A minibinder against a Sphingobacterium MazG protein

The binder covers a largely helical surface of the target, where exposed hydrophobic side chains lie among charged ones. The target is an NTP pyrophosphohydrolase MazG putative catalytic core domain-containing protein from Sphingobacterium, and the binder has 66 residues. All structures and binding effects here are computed, and none is measured.

Target sequence: MQELQTKIIQWADDKGILENSDPLKQLKKTFEEVTELVCALVDKNDAEIKDAIGDVNVTLNILKRLSESGKVDGSLSNSRVFMVINWIVEIFSKVSKNKDVGIDIIRAQECLSRVAQENNLTLEDCTQSVYEIISKRSGKMENGVFVKDDVPPRKPKTPRKPKEPEQ

Starting binder: SDEELEDLMELLDQLEELERALDEQIANIDDPDVTVEILKEIKGQVVKMINKLRSKIREIMEAQKQ

In silico complex, binder last:
Amino acid sequence: MQELQTKIIQWADDKGILENSDPLKQLKKTFEEVTELVCALVDKNDAEIKDAIGDVNVTLNILKRLSESGKVDGSLSNSRVFMVINWIVEIFSKVSKNKDVGIDIIRAQECLSRVAQENNLTLEDCTQSVYEIISKRSGKMENGVFVKDDVPPRKPKTPRKPKEPEQ
Amino acid sequence: SDEELEDLMELLDQLEELERALDEQIANIDDPDVTVEILKEIKGQVVKMINKLRSKIREIMEAQKQ
């Protein structure tokens, strides 16, 4: 898992995410992916559950790099998906106050691992699957979709999908 | 199943609390700009989750009446 985290951070750096994003913008993407996870779990769609778990974890790894590490304790409900959301809410509160969120991110990832386990997956497999997709996407984006688009740069205001471009 | 319904209702309650907390944060920002827009987008995701859960809970409750 540590090596995969390093590869994800390298990818994010290569894409300019680390220079051009901040914790609140990244947290918005985390909420988007958690919404997809909730929808996939309600629909019991195994492929979408795997994709959404991986997407959430990629955003959490990037958020962790954009934020400072720290230690905090907390506990609540029996629902494992709720615990992921609860930690993300705590992260949101702390980011809004410029507080350290490192331990909260680790706790969110621990809860996300339990969600994966409940669905006969591992957090590592979900994350690896998404990394393989996004790492190849940079070649595609340079070859065809956005790089060759040729249109003068416009600022995308509301990217709905956690896809390129961020800028 | 009764466990599934209870789990969904518990998650719904927590998301509704989050929506209220987000509404309070949005209302308390005196000089809104990019931060307010991000908060509204996050609230939009929370509302989407709430609506998904309400729809599923209603579906389960209707099936249990049969």
């Amino acid at each position: 898992m540590q090596e995969l985290q390093t590869k994800i951070i390298q990818w994010a750096d290569d894409k300019g995410i680390l220079e051009n994003s901040d914790p609140l913008k990244q947290l918005k993407k985390t909420f988007e992916e958690v919404t997809e996870l909730v929808c996939a779990l309600v629909d019991k769609n195994d492929a979408e559950i795997k994709d959404a778990i991986g997407d959430v974890n990629v955003t959490l790894n990037i958020l962790k790099r954009l934020s400072e590490s720290g230690k905090v304790d907390g506990s609540l409900s029996n629902s494992r998906v709720f615990m992921v959301i609860n930690w993300i809410v705590e992260i949101f509160s702390k980011v809004s106050k410029n507080k350290d969120v490192g331990i909260d991110i680790i706790r969110a990832q621990e809860c996300l691992s339990r969600v994966a386990q409940e669905n006969n997956l591992t957090l590592e497999d979900c994350t690896q699957s998404v990394y393989e997709i996004i790492s190849k996407r940079s070649g595609k984006m340079e070859n065809g979709v956005f790089v060759k688009d040729d249109v003068p740069p416009r600022k995308p205001k509301t990217p709905r999908k956690p896809k390129e471009p961020e800028q | 199943s009764d466990e599934e319904l209870e789990d969904l209702m518990e998650l719904l309650d927590q998301l509704e609390e989050l929506e209220r907390a987000l509404d309070e944060q949005i209302a308390n920002i005196d000089d809104p700009d990019v931060t307010v827009e991000i908060l509204k987008e996050i609230k939009g995701q929370v509302v989407k989750m709430i609506n998904k859960l309400r729809s599923k809970i209603r579906e389960i409750m209707e099936a249990q009446k049969q």

At the start, the binder's first helix lies along target Phe82, Ile85, Val89 and Phe92. Its second helix follows the target from Leu24 to Asp43 and forms salt bridges with Lys28, Glu36 and Asp43. Both reach target Phe31 and Phe92. Each step mutates the baseline, meaning the best design so far, and is compared with it.

Step 1. Placed in the baseline, E17K seems unfavorable to predicted binding. This first-helix position has no lasting contact with the target as either Glu or Lys. Elsewhere, binder Asp7 reaches target Arg80 and binder Gln25 hydrogen-bonds to target Ser96, so the contacts do not explain the decline. The baseline stays.

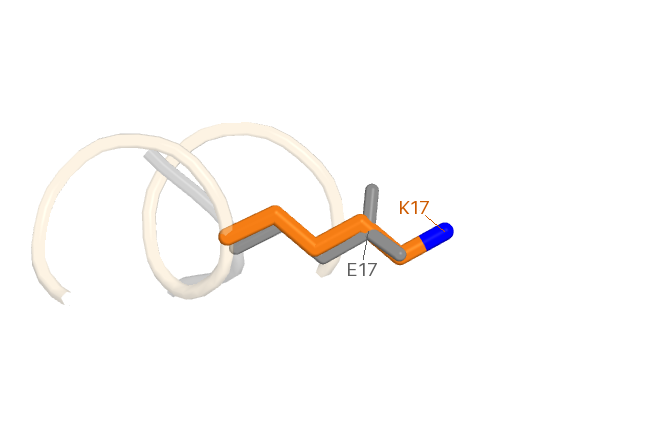
E17K, with no target residue near enough to draw; close-ups show the old side chain in gray, the new in orange and target residues in blue. Dashes in these pictures mark polar contacts in a single prediction; the discussion ignores those that don't recur across predictions.

Step 2. If I38L and Q45K are applied together, predicted binding drops sharply. Both sit on the second helix. Binder Leu38 keeps target Leu24 and Lys25 but loses Lys28. Binder Gln45 lies against target Phe31 and Glu32 and hydrogen-bonds to target Thr35, whereas Lys45 retains only the Glu32 contact. Either mutation could be responsible, and neither is kept.

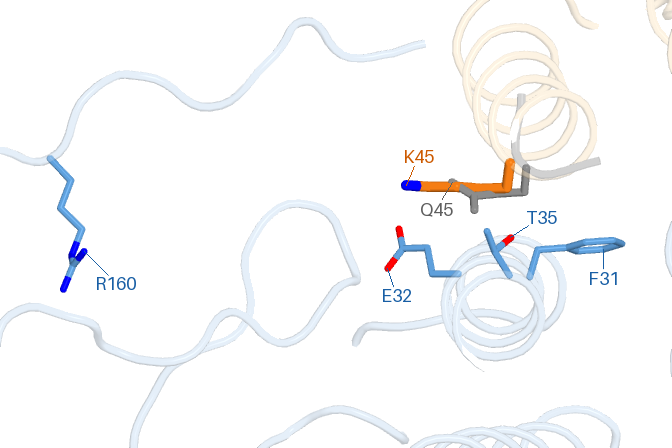
Q45K with target Phe31, Glu32, Thr35 and Arg160.

Step 3. M49Q greatly weakens predicted binding. Binder Met49, on the second helix, rests against target Val34, Thr35 and Val38. With Gln there, the binder can no longer be placed reliably. A polar amide is probably a poor substitute for a greasy side chain between valines. Met49 stays.

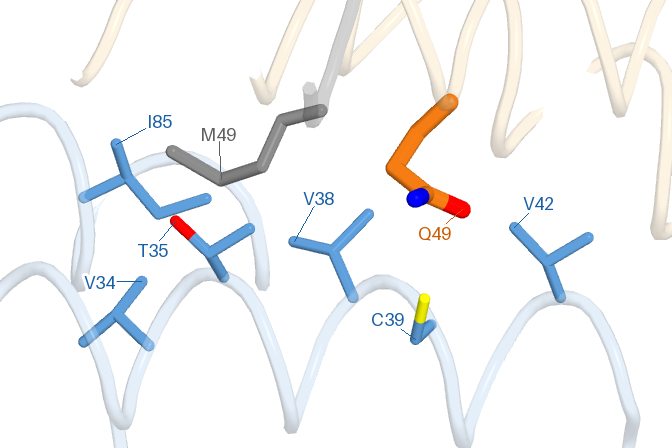
M49Q with target Val34, Thr35, Val38, Cys39, Val42 and Ile85.

Step 4. For the pair E10Q and T35I, predicted binding worsens. Binder Gln10 only grazes target Phe82, and binder Ile35 firms up a faint contact with target Leu24. Meanwhile binder Leu22 and Gln25 come off target Phe92, and binder Ile42 comes off target Lys28. Those losses may outweigh the gain, though neither mutation can be singled out. Both are dropped.

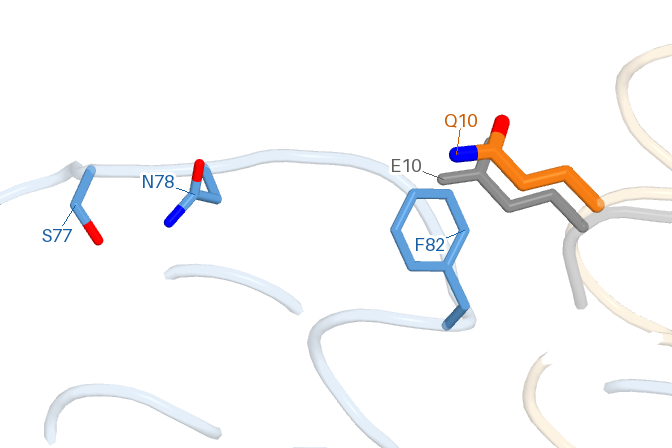
E10Q with target Ser77, Asn78 and Phe82.

Step 5. On this prediction, M49S would make binding weaker. Binder Ser49 hydrogen-bonds to target Thr35 but gives up Met's packing against Val34, Thr35 and Val38. Ser costs less than Gln did, yet both results suggest that this patch favors nonpolar bulk. The baseline is unchanged.

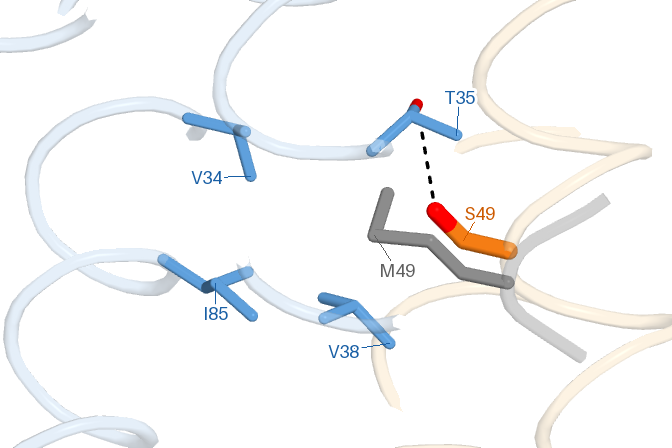
M49S with target Val34, Thr35, Val38 and Ile85.

Step 6. The model's output for T35Y with Q45H is impaired binding. Binder Tyr35 leans on target Leu24 and hydrogen-bonds to target Ser96. Binder His45 keeps target Phe31, Glu32 and the backbone hydrogen bond to target Thr35, but loses Gln's other hydrogen bond to that residue. The cost cannot be assigned to either mutation, and the pair is discarded.

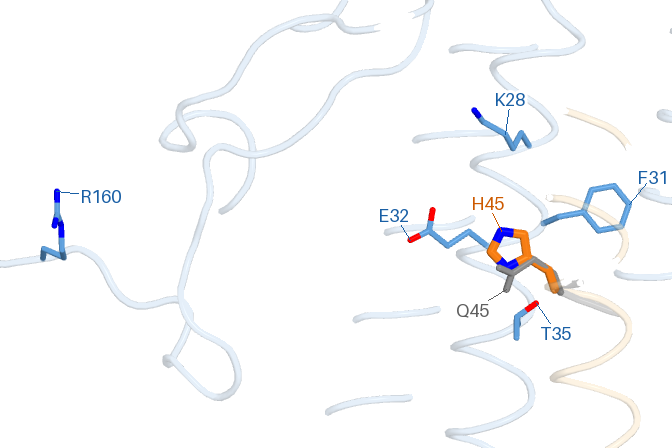
Q45H with target Lys28, Phe31, Glu32, Thr35 and Arg160.

Step 7. K52Y appears unfavorable to predicted binding. Binder Lys52, late in the second helix, lies across target Cys39 and Val42 and forms a salt bridge with Asp43. Tyr touches the same residues but cannot pair charges. The binder shifts, gaining contacts around target Val81 and Phe82 while its Leu22 and Gln25 leave target Phe92. The lost salt bridge plausibly contributes, and Lys52 stays.

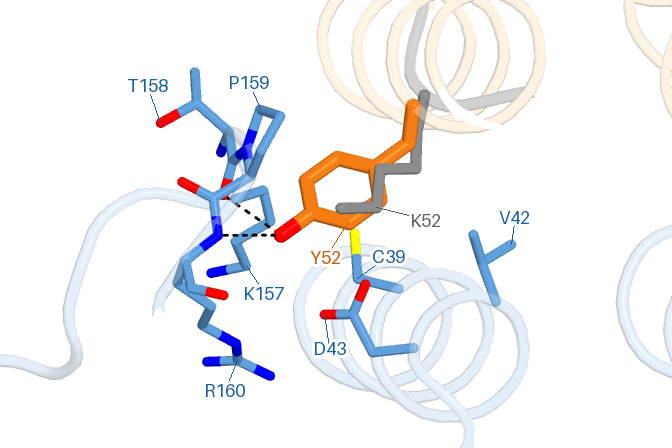
K52Y with target Cys39, Val42, Asp43 and Lys157 through Arg160.

Step 8. If L22I is applied, predicted binding goes up. This first-helix residue rests on target Phe92 as either Leu or Ile. Binder Glu10 gains a salt bridge with target Arg80, and binder Gln25 a hydrogen bond to target Ser96. The branch nearer the backbone may seat the helix a little differently while preserving the hydrophobic contact. L22I joins the baseline.

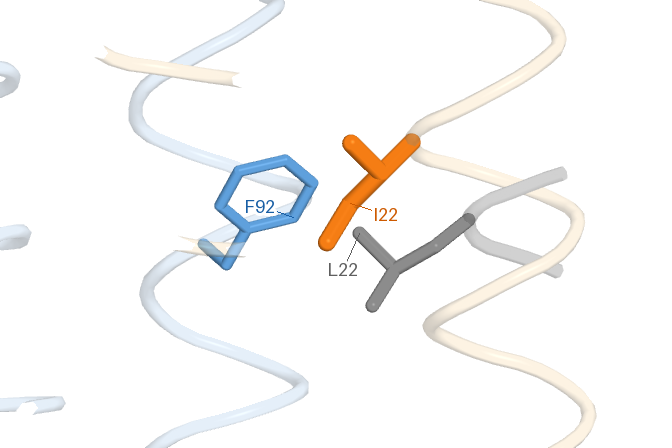
L22I with target Phe92.

Step 9. Together, L15W and L18Y severely weaken predicted binding. In the baseline's first helix, Leu15 only brushes target Ile85, while Leu18 nestles among target Phe31, Val89 and Phe92. The double mutant has no dependable placement on the target. The large rings may crowd this space, but their effects cannot be separated. Both leucines stay.

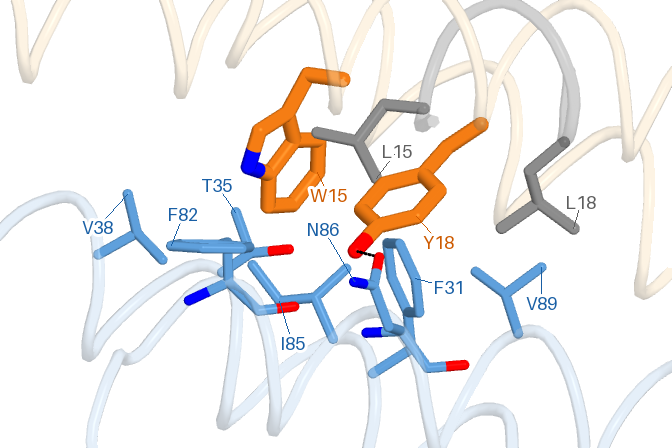
L15W and L18Y with target Phe31, Thr35, Val38, Phe82, Ile85, Asn86 and Val89.

Step 10. With I38Q and Q45N, predicted binding worsens. Binder Asn45 reproduces Gln's contacts, including the hydrogen bonds to target Thr35. Binder Gln38 loses target Lys28, as Leu38 did, and the salt bridge from binder Glu10 to target Arg80 disappears. The contacts point toward position 38, though no variant isolates it. Neither mutation is kept.

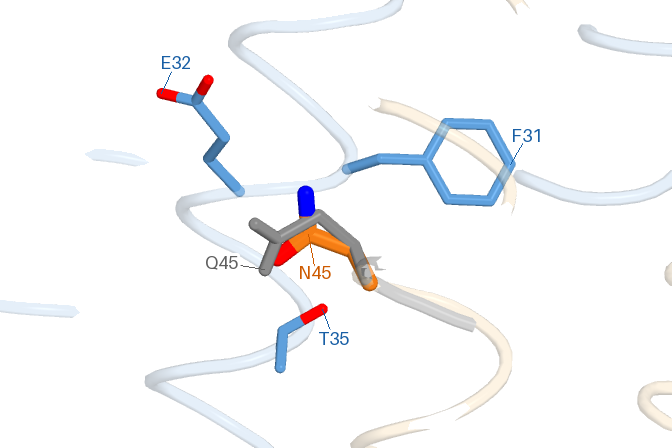
Q45N with target Phe31, Glu32 and Thr35.

Step 11. On this prediction, L18S would make binding weaker. Binder Ser18 still reaches target Val89 but loses Phe31 and Phe92. A small polar side chain probably leaves this hydrophobic space underfilled. Taken with step 9, this suggests that Leu is a suitable size, and it stays.

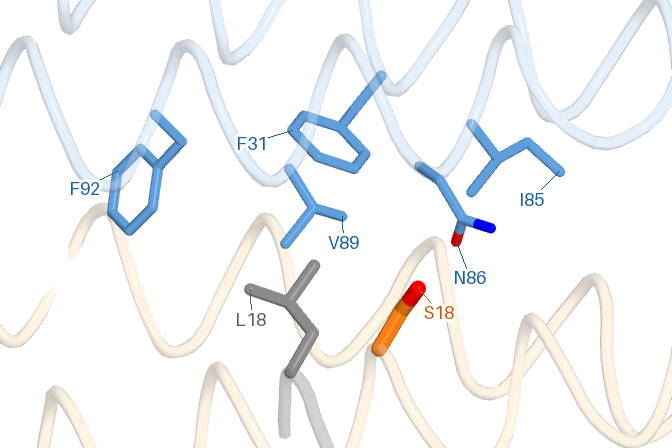
L18S with target Phe31, Ile85, Asn86, Val89 and Phe92.

Step 12. For Q25R, the model returns impaired binding. Binder Gln25, late in the first helix, both lies against target Phe92 and hydrogen-bonds to Ser96. Arg keeps the hydrogen bond but moves its packing from Phe92 to Ser96, and binder Ile38 loses target Lys28. Leaving the aromatic ring may be the cost. Gln25 stays.

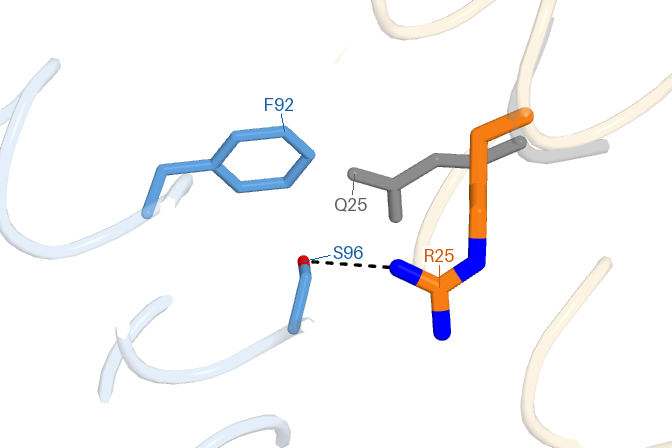
Q25R with target Phe92 and Ser96.

Step 13. Placed in the baseline, E4W seems favorable to predicted binding. Binder Glu4, near the start of the first helix, only skims target Lys44, whereas Trp settles against target Leu41 and Phe82. Binder Asp7 also reaches target Phe82, and binder Leu11 reaches target Val38. The broad indole ring likely covers hydrophobic surface that Glu left bare. E4W is carried forward.

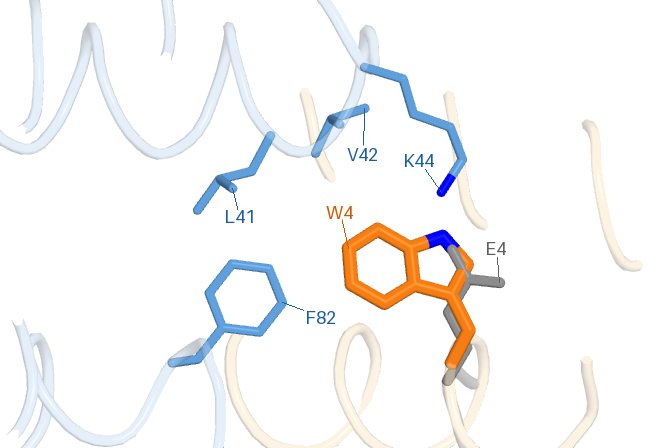
E4W with target Leu41, Val42, Lys44 and Phe82.

Step 14. If A21E and Q45H are applied, predicted binding rises. Binder Ala21, on the first helix, has no lasting target contact, but the longer Glu reaches target Phe92. Binder His45 keeps target Phe31, Glu32 and the backbone hydrogen bond to target Thr35, losing its other contacts with that threonine. Binder Asp7 gains target Val81, and binder Glu41 no longer sits near the like charge of target Glu32. Q45H also appeared in the weaker design of step 6, so the gain can be credited only to the pair. Both join the baseline.

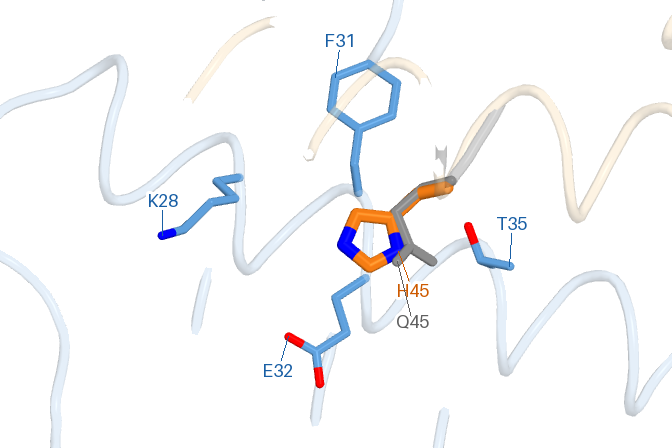
Q45H with target Lys28, Phe31, Glu32 and Thr35.

Step 15. E21S weakens predicted binding. Binder Ser21 falls short of target Phe92, and farther off, binder Asp7 loses target Val81 and binder Leu11 loses target Val38. With His45 held constant, this supports a contribution from Glu21, perhaps through its methylene groups lying against the ring. Glu21 stays.

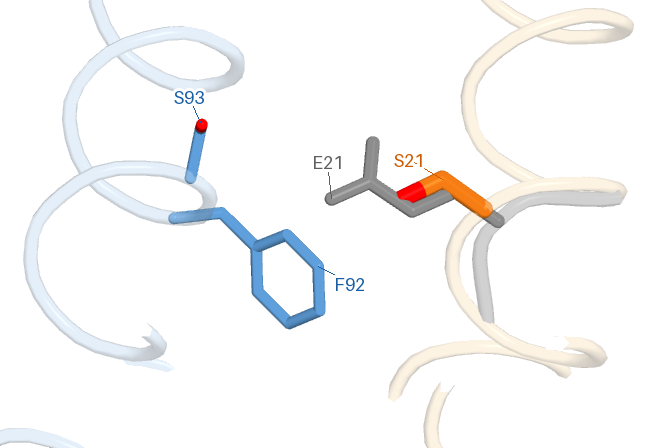
E21S with target Phe92 and Ser93.

Step 16. For I42P, predicted binding worsens markedly. Binder Ile42, within the second helix, touches target Lys28, Phe31 and Phe92. Pro keeps the phenylalanines but loses Lys28, and the binder shifts. Its Trp4 moves from target Phe82 toward Leu41, Val42 and Lys44, and its Asp7 leaves target Val81 and Phe82. Proline lacks a backbone NH and probably distorts the helix. Ile42 stays.

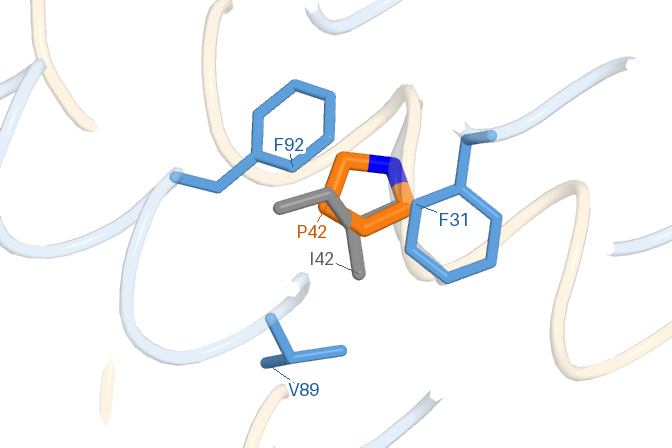
I42P with target Phe31, Val89 and Phe92, the old binder overlaid on the new pose.

Step 17. On this prediction, Q25I would make binding weaker. Binder Ile25 keeps target Phe92 but cannot hydrogen-bond to Ser96, and binder Asp7 loses target Val81. Arg preserved the hydrogen bond and Ile preserves the ring contact, so Gln seems to suit this spot by supplying both. The baseline stands.

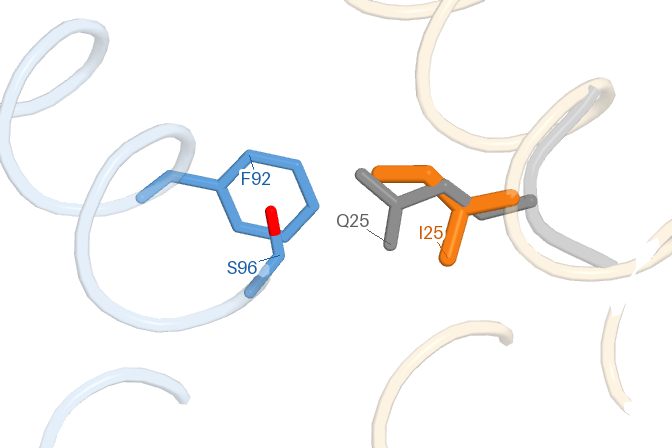
Q25I with target Phe92 and Ser96.

Step 18. Modelled binding for H45L is impaired. Binder Leu45 still lies against target Phe31 and Glu32, but the backbone hydrogen bond to target Thr35 is gone. Binder Thr35 gains target Leu24, while binder Asp7 loses target Val81. Gln, Asn and His all make that hydrogen bond and Lys and Leu do not, suggesting that a neutral polar group fits here. His45 stays.

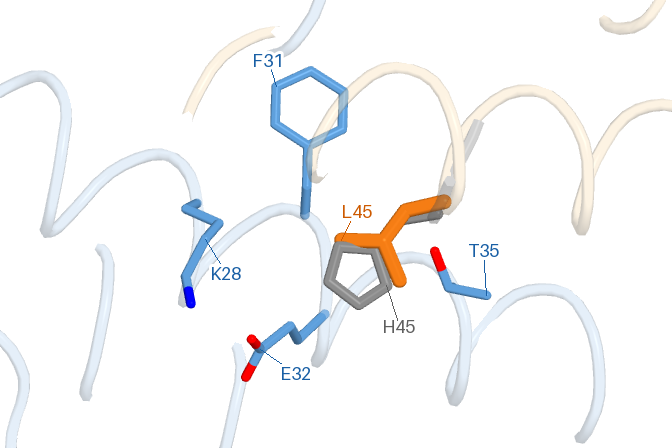
H45L with target Lys28, Phe31, Glu32 and Thr35.

Step 19. In the baseline, W4E seems strongly unfavorable to predicted binding. Binder Trp4 now rests on target Val81 and Phe82, and Glu holds no lasting contact in its place. Binder Asp7 loses those same residues, and binder Leu11 loses target Val38. This reversal of step 13 supports the idea that the indole anchors this end of the helix. Trp4 stays.

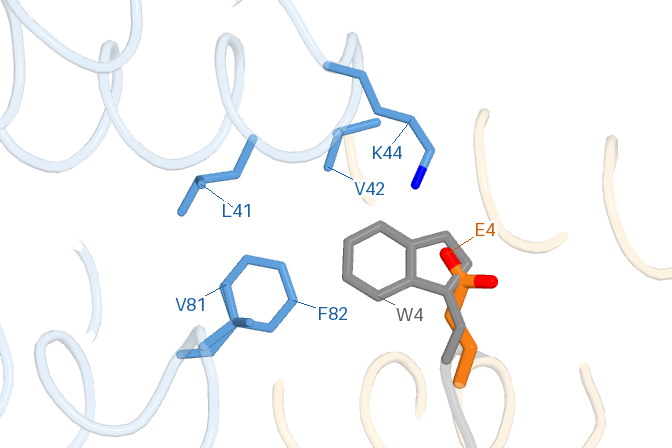
W4E with target Leu41, Val42, Lys44, Val81 and Phe82.

The best design is the baseline from step 14, carrying E4W, A21E, L22I and Q45H. It is predicted to bind far better than the starting binder, and its interface is modelled with confidence.

Final binder: SDEWLEDLMELLDQLEELEREIDEQIANIDDPDVTVEILKEIKGHVVKMINKLRSKIREIMEAQKQ

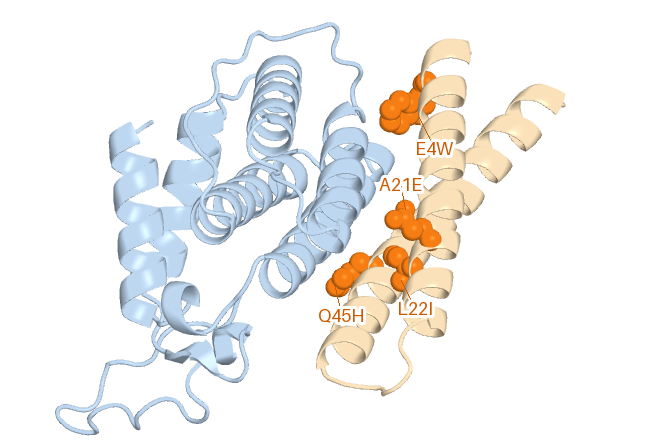
The final complex, with the target in pale blue, the binder in pale orange and side chains that differ from the start as orange spheres.

Against this target, the predictions favor broad hydrophobic coverage with a few well-placed polar groups. Binder position 4 favors a large aromatic side chain over the target's Val81 and Phe82 loop. Binder Leu18 and Ile42 fill the space by target Phe31 and Phe92, and binder Met49 covers target Val34 and Val38. Around target Phe92, the favored binder residues are Ile22, a side chain at 21 long enough to reach the ring, and Gln25, which also hydrogen-bonds to target Ser96.

Binder position 45 appears to need a neutral polar residue that can hydrogen-bond to target Thr35. Binder Lys52 supplies a positive charge for target Asp43, while the salt bridges from binder Asp7, Glu41 and Lys48 to target Arg80, Lys28 and Glu36, respectively, are present but untested.

The predictions disfavor polar replacements at binder positions 4, 18 and 49, large rings at 15 and 18 together, and proline at 42. They also disfavor giving up a hydrogen bond or salt bridge for nonpolar bulk at 25, 45 or 52.